Designing a nanobody against a recombinase catalytic domain

The binder covers a patch where a helix, bearing aromatic and charged side chains, runs beside a strand and its adjoining loop. The target is a resolvase/invertase-type recombinase catalytic domain-containing protein from Eubacteriales. Every structure and binding effect described here comes from computation, not experiment.

Target sequence: MEKIKQAWIYCAIDAPEDTHGRLKEQFKRLYDYAEQGEFETIGSSSDCGSRPLMDRPGFRHFIEVAKKGRANVMLVINRNPLSYSSMQLAQIQAMAESLNVEIWSPQEGRIF

Starting nanobody: EVQLVESGGGLVQAGGSLRLSCVASGITLGNKWLAWYRQPPGNERDWVATIIDDTTFYADSVKGRFTVSRDNAKNTLYLQMNSLEPEDTATYYCWDDFNSIWGQGTLVTVSS

Structure prediction before any mutation:
Amino acid sequence: MEKIKQAWIYCAIDAPEDTHGRLKEQFKRLYDYAEQGEFETIGSSSDCGSRPLMDRPGFRHFIEVAKKGRANVMLVINRNPLSYSSMQLAQIQAMAESLNVEIWSPQEGRIF
Amino acid sequence: EVQLVESGGGLVQAGGSLRLSCVASGITLGNKWLAWYRQPPGNERDWVATIIDDTTFYADSVKGRFTVSRDNAKNTLYLQMNSLEPEDTATYYCWDDFNSIWGQGTLVTVSS
């Protein structure tokens, strides 16, 4: 087997509160994906609301861990937890490259 | 003042068991996202287990040996650790994802 990637599970919804268990569902899917793939889950975080990505406490937690060289993969359910904007997604891709992290989803595999 | 306080750590021989507690004050733990992490000496914090509502998830290294649970009446999160190994030696922290707060930690030392 190739080397195991150290993954951070990131869950987010744009609603101010998770009244329908959408964050739990994202976590379950990503946890199962990591077990089926070659990912070691080393942590997780979540965010609610429509704040810019860099202002979200859960995303900032990931950034701090990644800057220490710990997490080299972020797992997301799809692109929506990050942004709906193609311009913002391009900025996120550039950030991921600068931190030497990959972003993956179950449906697409490696997104960035 | 919002606080999480871990307890129950100590010295135990390999193969033994410990139960850790994390008591919350100033907040209600409820059915929120709660987690245990551990920090081995000289290393970063590693994820151990997460409980979301009544669903639990575990790191591969502790599956089958550790059980996370909570008692909402006591506002307490538990980690039952069985079949302890020297590599389980670490300071154990509870984490409340919603409030983004850590406890102060409780040291577990497993001797061979």

Numbering runs sequentially along each chain, without an antibody scheme. All mutations are in the binder, and each trial modifies the parent sequence, the best design so far.

Trial 1. Problem: Phe57, in the binder's CDR2 loop, rests against Phe27, Lys28 and Tyr31 on the target helix. What follows from mutating phenylalanine 57 to aspartate? Solution: The variant scores far below the parent sequence and has no reliable pose. A small, charged side chain probably cannot replace a ring against this largely aromatic surface.

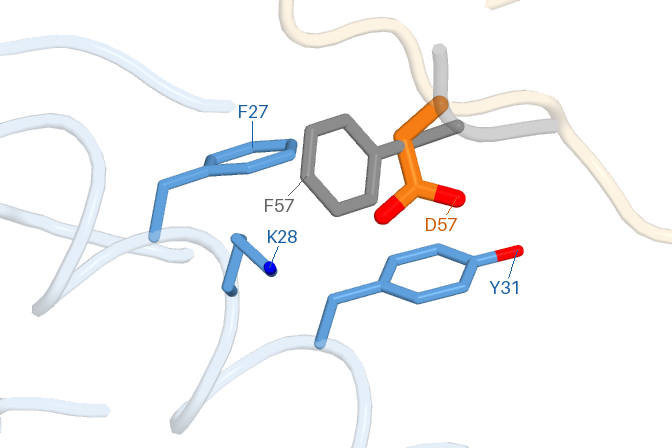
Phenylalanine 57 to aspartate beside target Phe27, Lys28 and Tyr31, with the old side chain gray, the new orange and target residues blue. Dashes in these pictures mark polar contacts in a single prediction; the description keeps to bonds found in a majority of the models.

Trial 2. Problem: Phe57 covers that helix, while Ser100 in CDR3 grazes target Pro57. What about phenylalanine 57 to serine with serine 100 to asparagine? Solution: Predicted binding is much weaker, and the placement is uncertain. Losing the ring is the likelier cause, although the mutations are not separated.

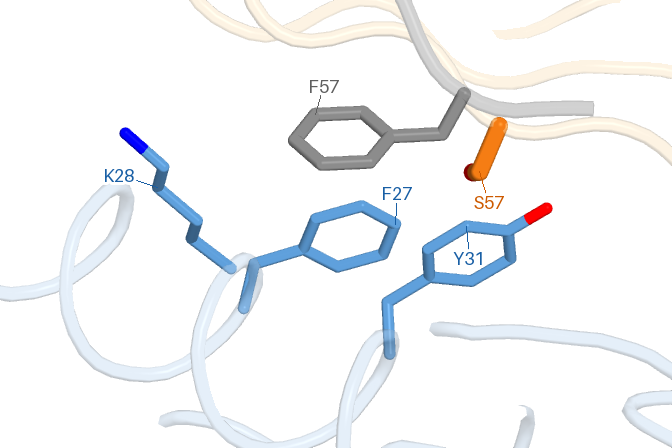
Phenylalanine 57 to serine beside target Phe27, Lys28 and Tyr31.

Trial 3. Problem: Ile52 in CDR2 lies against target Lys24 and Phe27. How does isoleucine 52 to aspartate fare? Solution: It scores far below the parent sequence, with no dependable pose. Despite the nearby lysine, this site seems to need nonpolar packing, and burying a carboxylate against a ring is costly.

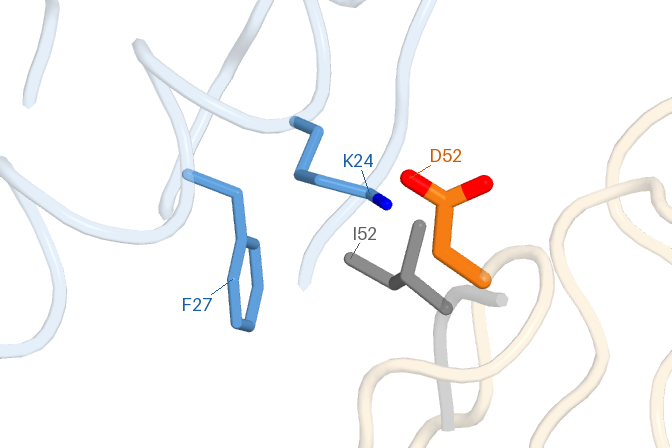
Isoleucine 52 to aspartate beside target Lys24 and Phe27.

Trial 4. Problem: Asp53 forms a salt bridge with target Lys24, Phe57 covers the helix, and Tyr58's backbone and Asp97 hydrogen-bond to target Tyr31 and Ser46, respectively. What comes of aspartate 53 to glutamate, phenylalanine 57 to arginine, tyrosine 58 to histidine and aspartate 97 to asparagine? Solution: The variant is predicted to bind much more weakly and cannot be placed confidently. The missing ring at 57 is one suspect among these changes.

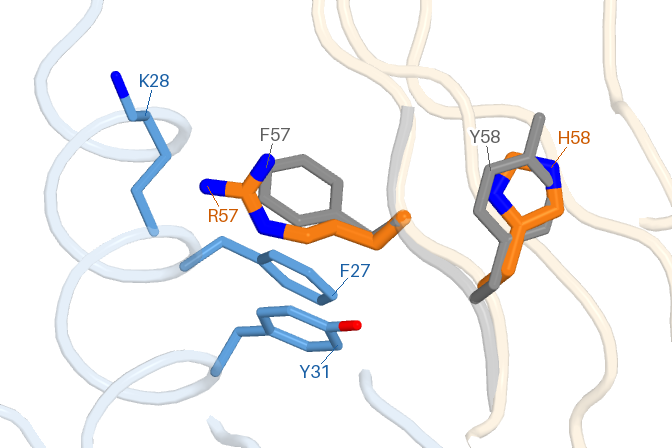
Phenylalanine 57 to arginine and tyrosine 58 to histidine, overlaid on the parent pose near target Phe27, Lys28 and Tyr31.

Trial 5. Problem: Phe57 contacts the helix, and Asp97 in CDR3 bonds to target Ser46. What about phenylalanine 57 to tyrosine with aspartate 97 to glutamate? Solution: The pair scores above the parent sequence and replaces it. Tyr57 still packs against target Phe27 and Tyr31, while Glu97 hydrogen-bonds to both the side chain and backbone of Ser46. Elsewhere, binder Asp54 loses its salt bridge to target Lys24. Keeping a ring while lengthening the acid may explain the gain, but neither mutation is tested alone.

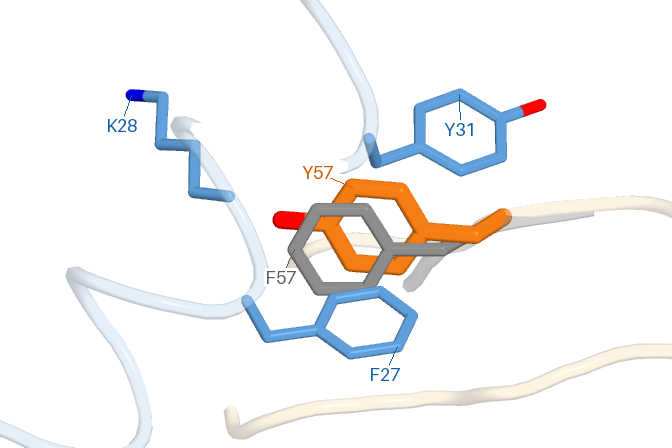
Phenylalanine 57 to tyrosine beside target Phe27, Lys28 and Tyr31.

Trial 6. Problem: Ile52 touches target Lys24 and Phe27, and Asp53 pairs with that lysine. What happens with isoleucine 52 to serine and aspartate 53 to methionine? Solution: The score falls far below the parent's, and no convincing pose emerges. Lost nonpolar bulk, lost charge or both could be responsible.

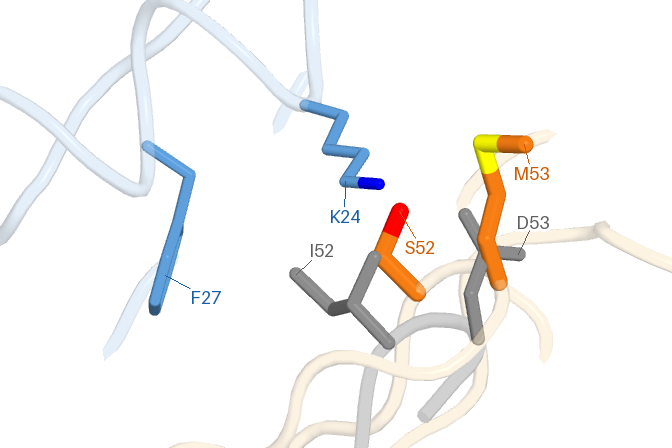
Isoleucine 52 to serine and aspartate 53 to methionine beside target Lys24 and Phe27.

Trial 7. Problem: Ile52 and Tyr57 lie on the helix, Glu97 holds target Ser46, and Phe98 touches target Lys24. How do isoleucine 52 to arginine, tyrosine 57 to phenylalanine, glutamate 97 to glycine and phenylalanine 98 to tyrosine fare together? Solution: Much weaker binding is predicted, with the pose unresolved. Arginine may repel Lys24, and glycine has no side chain to reach Ser46.

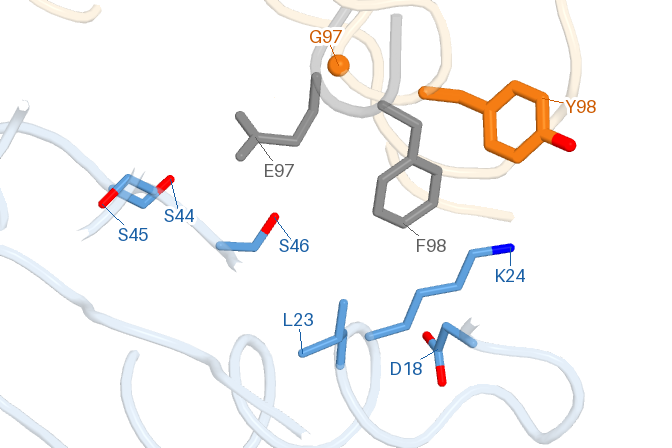
Phenylalanine 98 to tyrosine and glutamate 97 to glycine, overlaid on the parent pose near target Asp18, Lys24 and Ser46.

Trial 8. Problem: Tyr57 sits against target Phe27 and Tyr31. What does tyrosine 57 to glutamate do? Solution: It scores far below the parent sequence and lacks a reliable pose. The longer acid does no evident good where aspartate fell short, again suggesting a need for a ring.

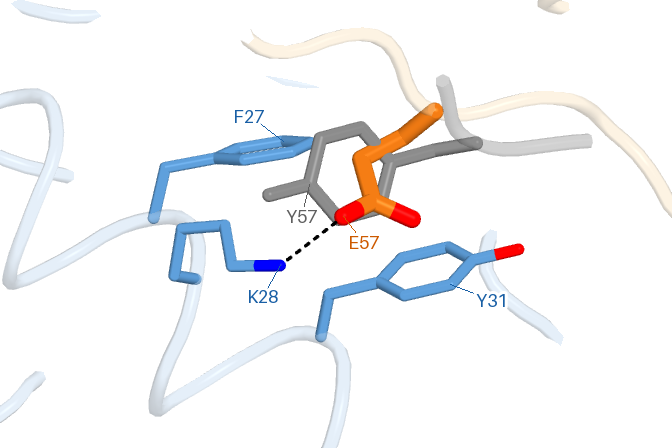
Tyrosine 57 to glutamate beside target Phe27, Lys28 and Tyr31.

Trial 9. Problem: Asp53 in CDR2 both packs and pairs with target Lys24. What is the effect of aspartate 53 to phenylalanine? Solution: This mutant is predicted to bind much more weakly, in no well-defined position. A ring can lie along a lysine, but apparently cannot make up for the salt bridge.

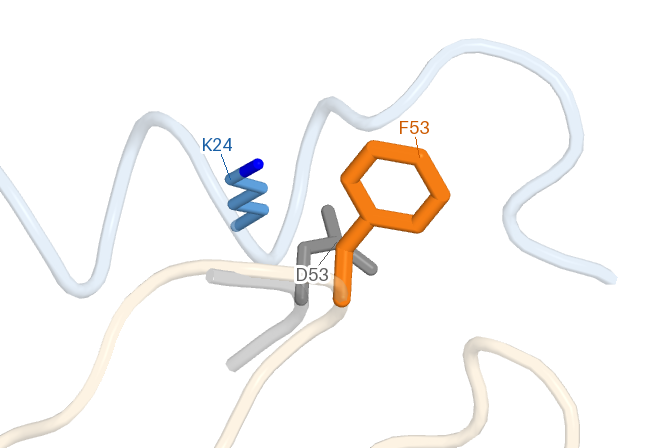
Aspartate 53 to phenylalanine beside target Lys24.

Trial 10. Problem: Starting from the same contact with target Lys24, what about aspartate 53 to proline? Solution: The variant lands far below the parent sequence in score, without a trustworthy pose. Proline also removes the charge, and may distort the loop.

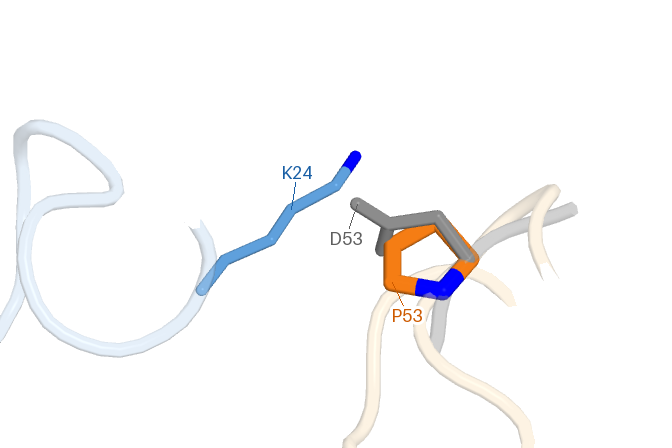
Aspartate 53 to proline beside target Lys24.

Trial 11. Problem: The backbones of Asn31 and Tyr58 bond to target Lys24 and Tyr31, respectively, while Ile52 and Tyr57 flank target Phe27. What follows from asparagine 31 to leucine, isoleucine 52 to threonine, tyrosine 57 to lysine and tyrosine 58 to phenylalanine? Solution: Predicted binding weakens sharply, and the pose is uncertain. Backbone bonds can survive substitution, so disrupted packing at 52 and 57 is the more plausible cause.

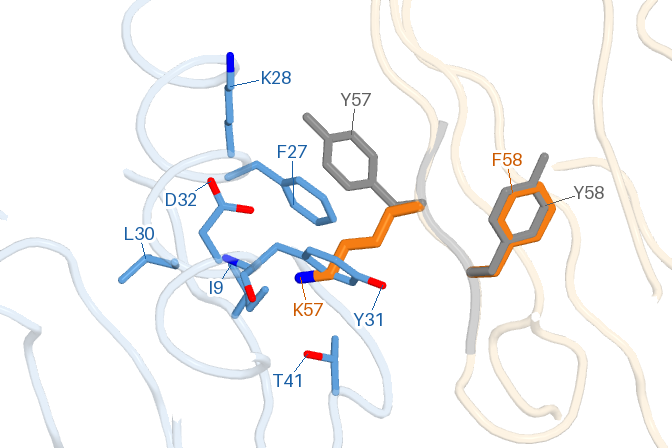
Tyrosine 57 to lysine and tyrosine 58 to phenylalanine, overlaid on the parent pose near target Phe27, Lys28 and Tyr31.

Trial 12. Problem: Thr50 and Ile52 touch target Phe27, while Ile52, Asp53 and Phe98 meet target Lys24. What about threonine 50 to valine, isoleucine 52 to methionine, aspartate 53 to threonine and phenylalanine 98 to tyrosine? Solution: The combination scores far below the parent sequence and cannot be placed reliably. Losing the acid at 53 might suffice, given trials 9 and 10.

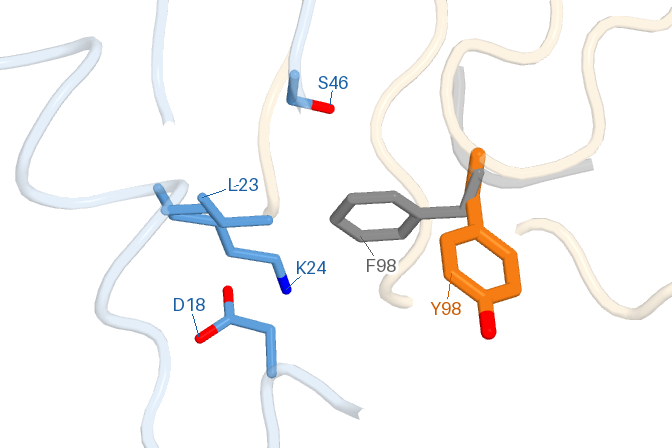
Phenylalanine 98 to tyrosine, overlaid on the parent pose near target Asp18, Leu23, Lys24 and Ser46.

Trial 13. Problem: Thr28, Asp54 and Ser100 have no stable contacts, and Phe98 touches target Lys24. What comes of threonine 28 to aspartate, aspartate 54 to glycine, phenylalanine 98 to tyrosine and serine 100 to arginine? Solution: The variant is predicted to bind more tightly and becomes the parent sequence. Tyr98 keeps its contact, and now packs against and hydrogen-bonds to target Asp18. Arg100 forms a salt bridge with target Asp47, bonds to the Ser46 backbone and touches Pro57. Asp28 and Gly54 make no lasting contact, so the CDR3 pair probably supplies the gain, though neither is isolated.

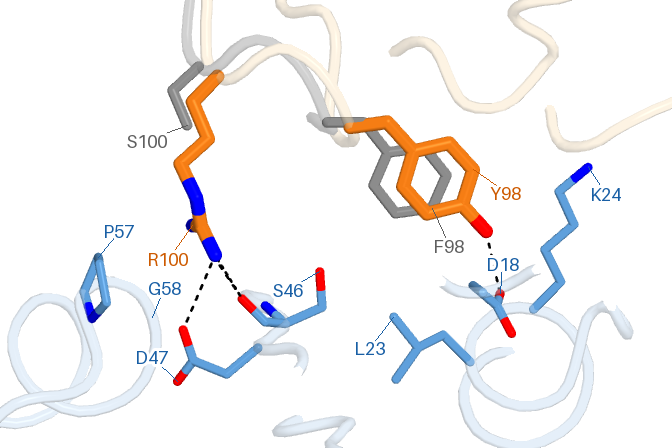
Phenylalanine 98 to tyrosine and serine 100 to arginine near target Asp18, Lys24, Ser46, Asp47 and Pro57.

Trial 14. Problem: Asn31 in CDR1 now has no consistent target contact. What does asparagine 31 to serine do? Solution: It scores about level with the parent sequence, which is retained. Ser31 bonds to target Lys24 through its backbone, so the side chain may matter little.

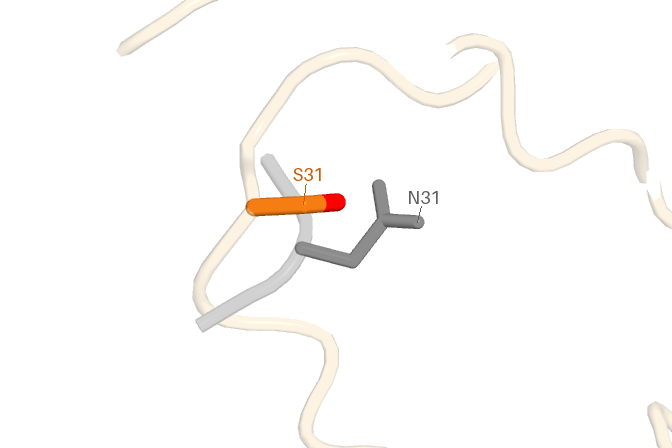
Asparagine 31 to serine, with no target residue close enough to draw.

Trial 15. Problem: Lys32, also in CDR1, makes no stable target contact. How does lysine 32 to tyrosine fare? Solution: It scores above the parent sequence and is carried forward. Tyr32 only brushes target Lys24, but binder Asn31 gains a hydrogen bond to that lysine, while Tyr57 loses a contact with target Lys28. Removing a positive charge near Lys24 or settling the loop may help, since the direct contact explains little.

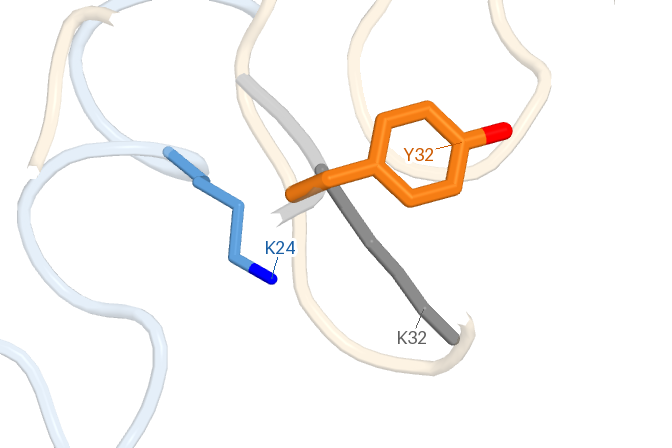
Lysine 32 to tyrosine beside target Lys24.

Trial 16. Problem: Tyr32 skims target Lys24, Asp53 pairs with it, Tyr57 covers the helix and Tyr98 bonds to target Asp18. What about tyrosine 32 to arginine, aspartate 53 to isoleucine, tyrosine 57 to lysine and tyrosine 98 to phenylalanine? Solution: Much weaker binding is predicted, with no credible pose. The simultaneous loss of an acid, rings and a hydrogen-bonding hydroxyl leaves no single culprit.

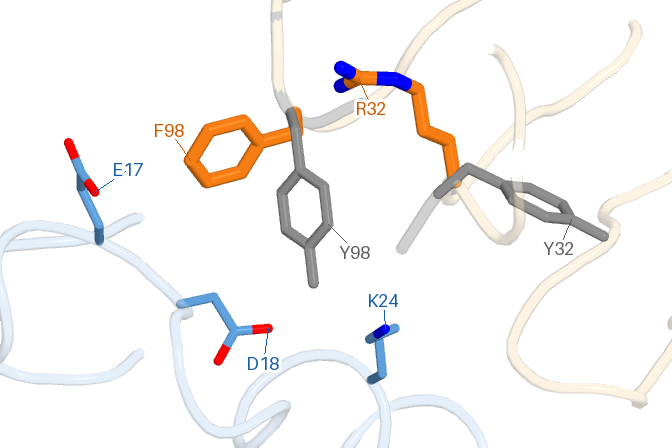
Tyrosine 98 to phenylalanine and tyrosine 32 to arginine, overlaid on the parent pose near target Glu17, Asp18 and Lys24.

The best design comes from trial 15 and includes the mutations of trials 5 and 13. It scores far above the starting nanobody, with a confidently predicted interface.

Final sequence: EVQLVESGGGLVQAGGSLRLSCVASGIDLGNYWLAWYRQPPGNERDWVATIIDGTTYYADSVKGRFTVSRDNAKNTLYLQMNSLEPEDTATYYCWDEYNRIWGQGTLVTVSS

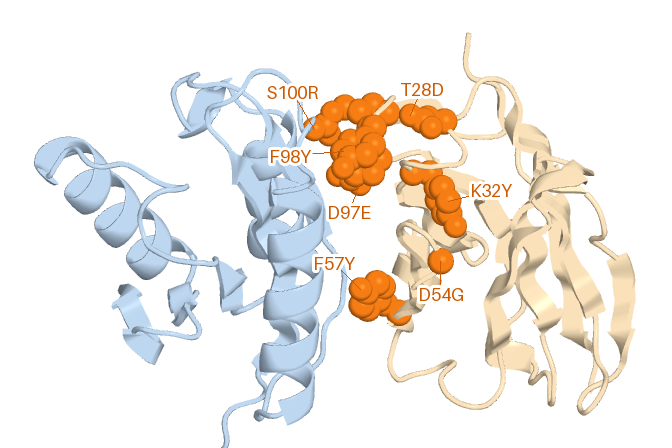
The final complex, with the target pale blue, the binder pale orange and side chains that differ from the start as orange spheres.

The predictions favor an aromatic ring at binder position 57 against target Phe27 and Tyr31, isoleucine at 52 against Lys24 and Phe27, and aspartate at 53 paired with Lys24. Binder Trp33 and Trp47 add packing, and Asp46 and Lys63 pair with target Arg70 and Glu35, though none of these is varied.

Around that core, the models prefer tyrosine at 32 and, with less individual evidence, Glu97 for target Ser46, Tyr98 for Asp18 and Arg100 for Asp47. They disfavor small or charged replacements at 57, an acid at 52, loss of the acid at 53 and, more tentatively, positive charge near target Lys24.